# Minibinder design against a YaaA family protein from Bacteroidales

Target sequence: MIILIAESKTMTDCSSIIARRSYMNHTPLFEREAEHIMEYLNGLDTGELAERIGISATLAQSMKKKIFEFPNKTTGEVSLKAFTGVVFKSLSPSSLSPDALKAARKNLRIISSLYGWLHPDDIIKPYRLEFKGKTAPCGKSLQAFWKKNVTEALCDCMTKAGCHEILNLMPADAAKCIDWKLLPKGTDVWKIDFVVFKEGKEKTPDAGKLKRLRGTILRQILSEGITDIYGITQINSDMYVYDKIDCKNHSIRFISA

Starting binder sequence: SKKRYKALKKLGLNQARVMVQIFYRLGFEKLYKKALKLYFALQKGKITFKELRKKIKKLKKEIEKAIKENPTPEVLEGYERLLELERAYEKAA

All structures and binding outcomes here were computed from models of the complex, not measured.

## 1. Q to V at position 21

This mutation to the starting binder, the initial template, was predicted to weaken binding. Q21, in the binder's first helix, had hydrogen-bonded to the target backbone at Y242 and D243 and rested against D243. Valine cannot form such bonds, a likely reason, although the design could not be placed reliably on the target.

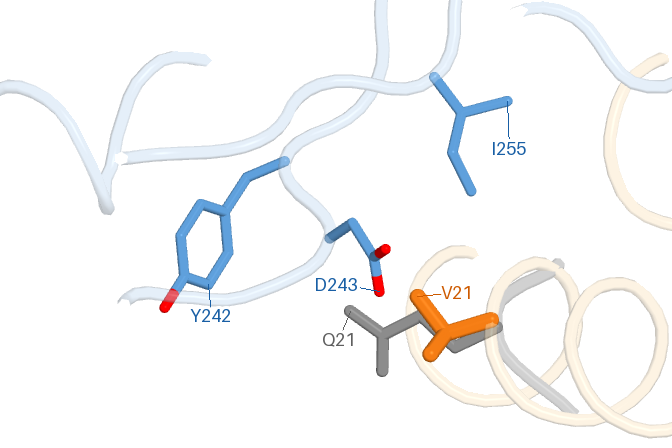
Q to V at position 21 near target Y242, D243 and I255, with the old side chain gray, the new one orange and target residues blue. In every panel, a dashed line is a polar contact in that particular model; a bond that most other predictions lack is treated as absent in the text.

## 2. K to E at position 44

Predicted affinity decreased. K44, in the binder's second helix, had lain against D238 in a target loop. The new binding geometry was uncertain, but a negative charge beside that aspartate would plausibly be repelled.

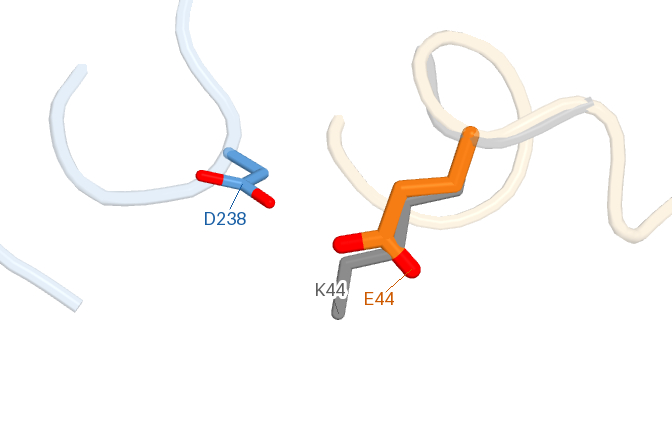
K to E at position 44, overlaid on the template's pose, with target D238.

## 3. E to Y at position 29

The modelled interface deteriorated. E29, in the binder's second helix, had leaned on F197 in a target strand. An aromatic partner might seem to suit phenylalanine, but no dependable model of such a pairing emerged.

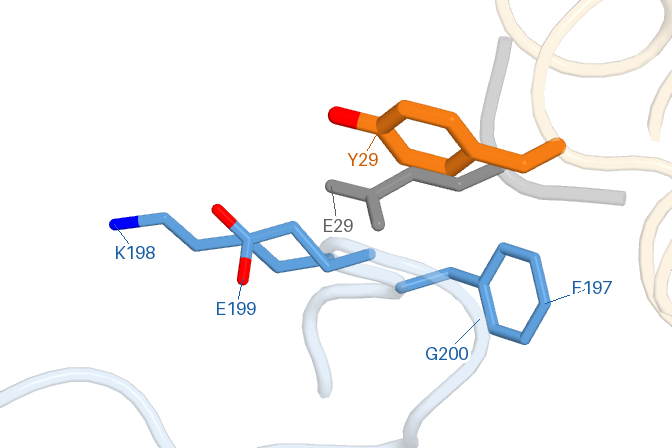
E to Y at position 29, with target F197 through G200.

## 4. E to P at position 29

Predicted binding was much weaker, and the binder's placement was unresolved. Proline removed the glutamate that had touched target F197. It also lacks a backbone NH and may have disturbed the helix, an additional cost that would not apply to tyrosine.

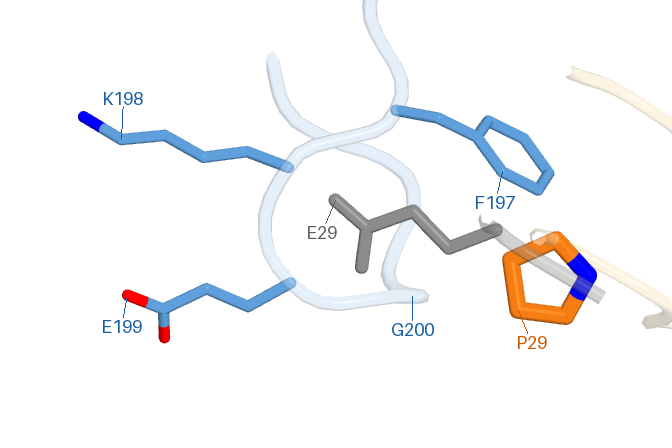
E to P at position 29, with target F197 through G200.

## 5. L to F at position 13

This mutation was predicted to be harmful. L13, in the binder's first helix, had sat against target loop residue N236. A rigid ring may fit that polar edge less well than leucine, though the model was too uncertain to show it.

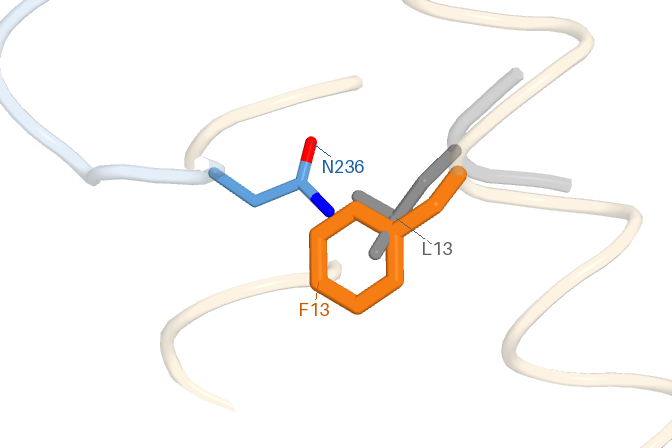
L to F at position 13, with target N236.

## 6. K to A at position 44

Predicted affinity fell, and no trustworthy arrangement of the complex emerged. Alanine lacks the reach and charge that K44 had brought to target D238. Since both neutral and acidic replacements fared worse, lysine itself probably contributed something useful.

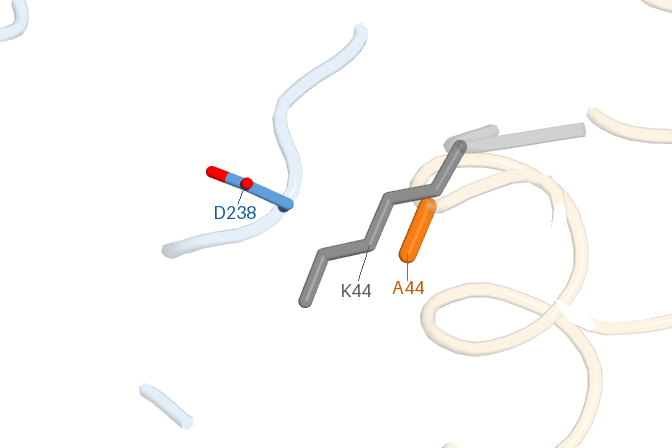
K to A at position 44, with target D238.

## 7. E to R at position 29

The modelled interface deteriorated sharply. Arginine offered a long chain in place of the one touching target F197, but reversed its charge. Nearby target K198 might disfavor that, although the unreliable geometry left the cause open.

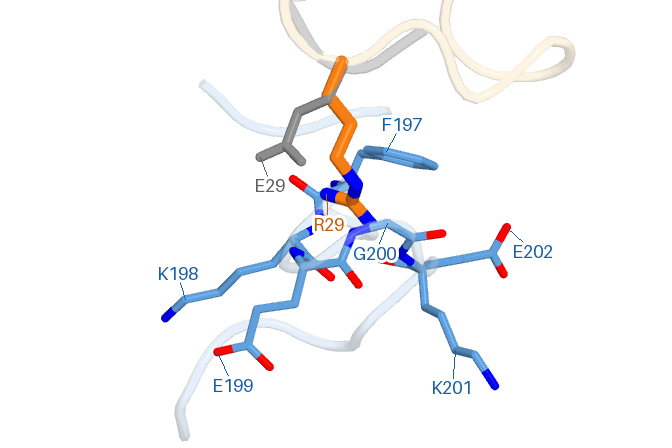
E to R at position 29, overlaid on the template's pose, with target F197 through E202.

## 8. Q to K at position 21

Lysine was predicted to weaken binding greatly, and the binding mode became unclear. It might have complemented target D243, but Q21 had bonded to the backbone there. An amide both donates and accepts hydrogen bonds, whereas lysine only donates, so charge was probably a poor substitute.

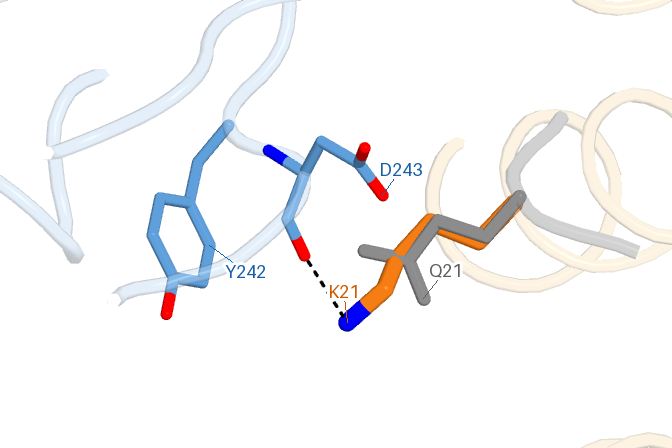
Q to K at position 21, with target Y242 and D243.

## 9. E to A at position 29

Predicted affinity decreased steeply, leaving no credible placement. Alanine suits helices and adds no bulk, so neither helix disruption nor crowding could readily explain all the losses here. The glutamate itself seemed important, beyond what its contact with target F197 suggested.

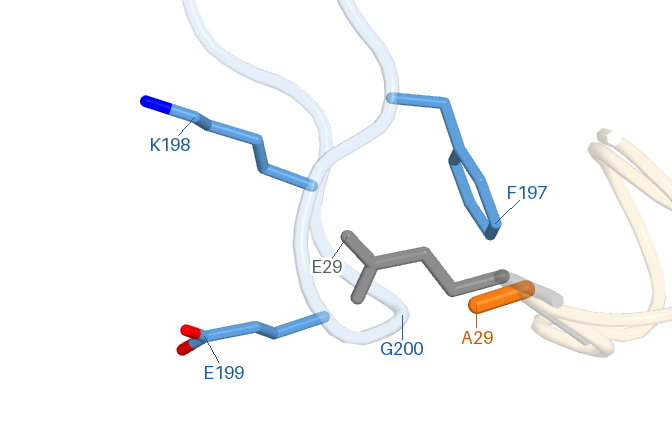
E to A at position 29, with target F197 through G200.

## 10. V to M at position 20

Predicted binding was far weaker. V20, in the binder's first helix, had only grazed I255 in a target strand. The longer methionine may have crowded the space between helix and sheet, but the model was too doubtful to confirm this.

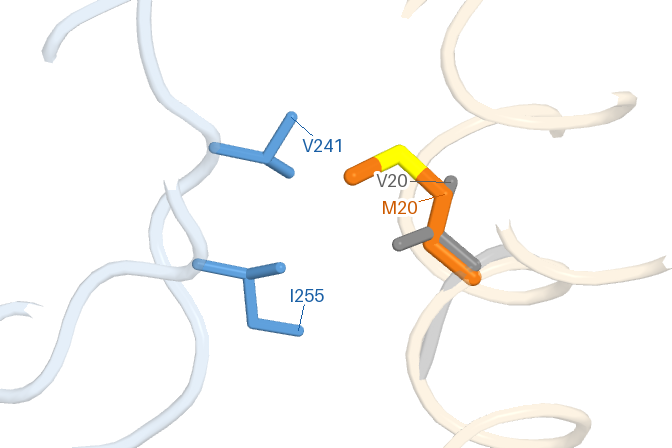
V to M at position 20, overlaid on the template's pose, with target V241 and I255.

## 11. R to Y at position 25

The mutation was predicted to weaken binding, and the complex was poorly defined. R25, in the binder's first helix, had formed a salt bridge with target D243 while lying near the positively charged target K244. Losing the bridge presumably outweighed any relief from repulsion.

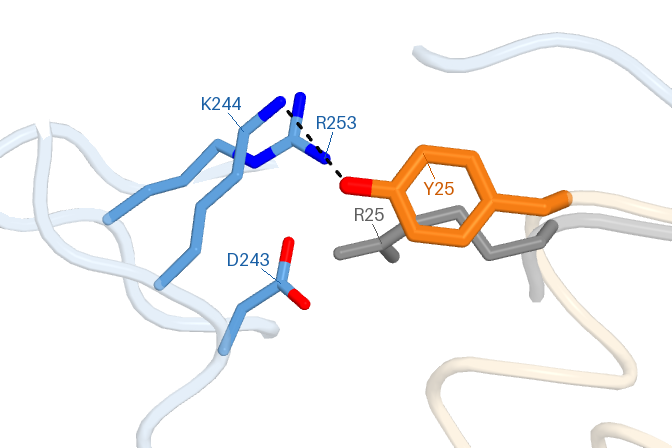
R to Y at position 25, with target D243, K244 and R253.

## 12. Q to Y at position 21

The modelled interface deteriorated badly, with no well-supported orientation. Tyrosine can hydrogen-bond, but its hydroxyl sits at the end of a bulky ring. Like valine and lysine, it probably could not reproduce glutamine's fit to the target backbone at Y242 and D243.

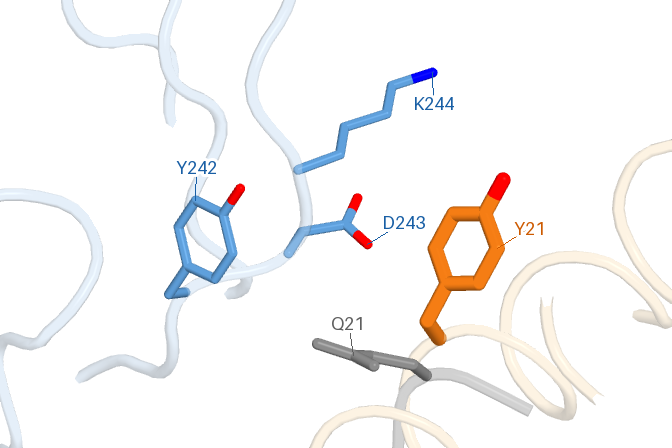
Q to Y at position 21, with target Y242, D243 and K244.

## 13. E to H at position 29

Histidine was predicted to be very harmful, and its contacts could not be established. As with the other replacements beside target F197, the carboxylate was gone, which suggested a need for glutamate's charge or hydrogen-bond acceptors.

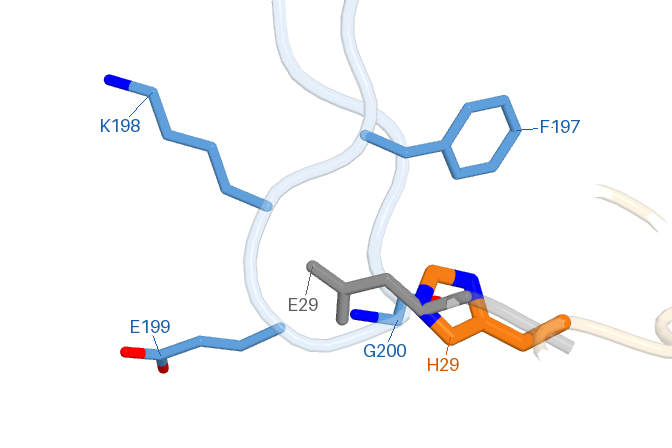
E to H at position 29, with target F197 through G200.

## 14. Y to H at position 39

Predicted affinity increased, and this design became the template. Y39, in the binder's second helix, had hydrogen-bonded to target N236 and packed against N236 and V241. H39 kept those contacts and added a hydrogen bond to the target's S237 backbone, while binder V20 gained contact with V241. The smaller ring, with its polar nitrogens, apparently fitted this loop better.

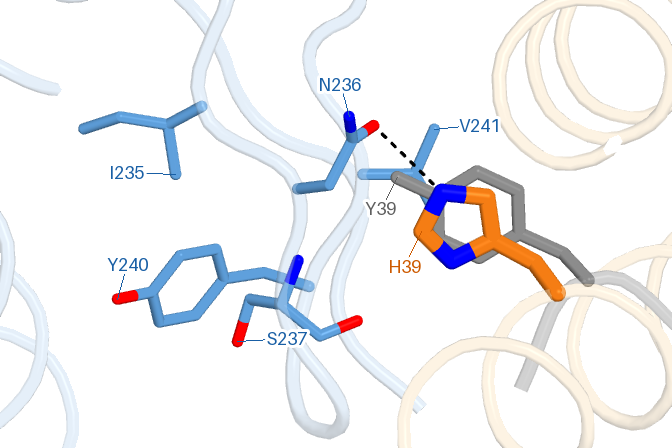
Y to H at position 39, with target I235, N236, S237, Y240 and V241.

## 15. Y to F at position 32

The modelled interface improved, and the mutation was carried forward alongside H39. In the template, Y32 of the second helix had hydrogen-bonded to the target's F197 backbone and packed against F197 and I255. F32 gave up the bond but kept the packing.

Elsewhere, binder R17 and E29 gained hydrogen bonds to the target backbone at T233 and G200, respectively, and binder Y24 settled against target E202. Removing the hydroxyl may have let the helices seat better while preserving a hydrophobic ring on a hydrophobic patch.

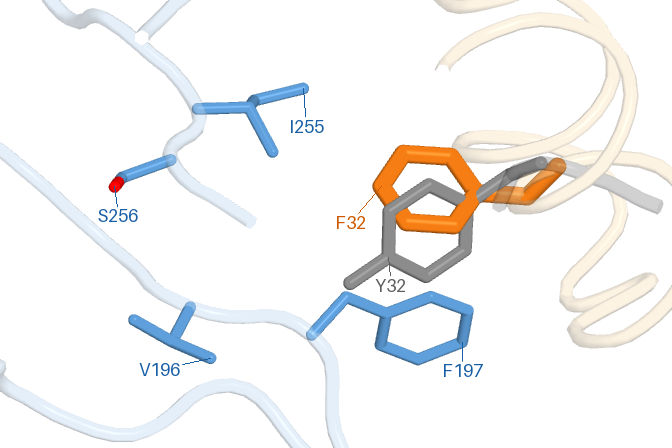
Y to F at position 32, with target V196, F197, I255 and S256.

## 16. G to R at position 27

Predicted binding was stronger, so R27 joined the template. G27, in the loop between the binder's first two helices, had made only marginal contact with target F197. Arginine lay against that ring and formed a salt bridge with target E202, so both its chain and its charge probably helped.

Binder V20 also gained contact with target I255, and binder F32 with target S256 and A257, while binder F40 lost contact with A257.

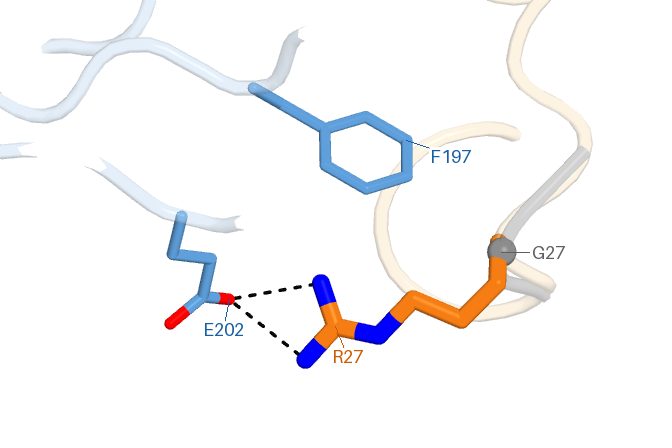
G to R at position 27, with target F197 and E202.

## 17. L to F at position 13

Repeated on the current template, this mutation again decreased predicted affinity and was not kept. F13 rested against target N236, just as L13 had, so the contacts did not explain the loss. Leucine was favored in both backgrounds.

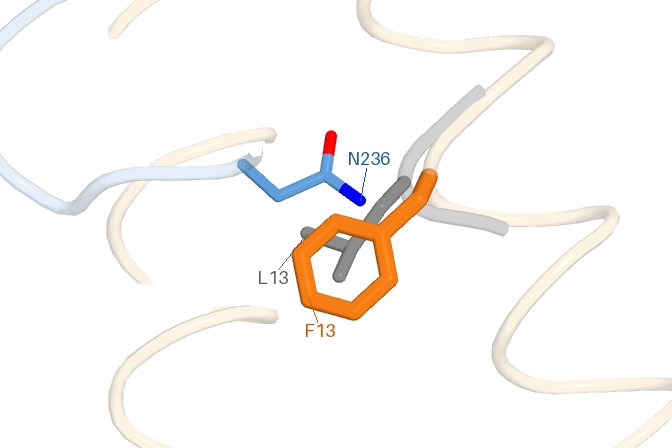
L to F at position 13, with target N236.

## What the predictions favor on this target

The best design was design 16, combining Y to H at position 39, Y to F at position 32 and G to R at position 27. Its interface was modelled with confidence, and its predicted binding was far stronger than the starting binder's.

Final binder sequence: SKKRYKALKKLGLNQARVMVQIFYRLRFEKLFKKALKLHFALQKGKITFKELRKKIKKLKKEIEKAIKENPTPEVLEGYERLLELERAYEKAA

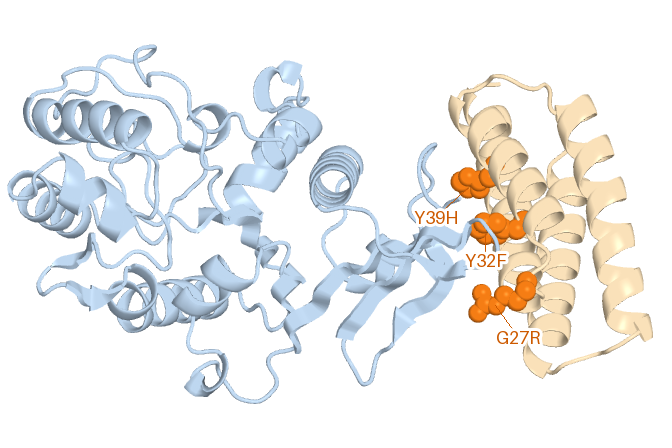
The whole final complex, with the target pale blue, the binder pale orange and side chains that differ from the start as orange spheres.

The predictions favored hydrophobic cover over target F197, V241 and I255, supplied by binder V20, Y24, F32 and L36. Phenylalanine was preferred to tyrosine at position 32, and valine to methionine at position 20. Binder Y24, L36, F40 and Q43 also carried the interface but were never varied.

Around that patch, the models favored polar side chains able to reach the target's backbone: binder Q21 for Y242 and D243, H39 for S237, and E29, which ultimately bonded to E199 and G200. They also favored positive charges facing the target's acids, with binder R25 at D243, R27 at E202 and K44 at D238.

The predictions argued against replacing binder Q21 or E29, removing the positive charge at position 25 or 44, and adding bulk at position 13 or 20. Those preferences were clearer than their causes, since most came from mutations of the starting binder whose complexes could not be modelled reliably.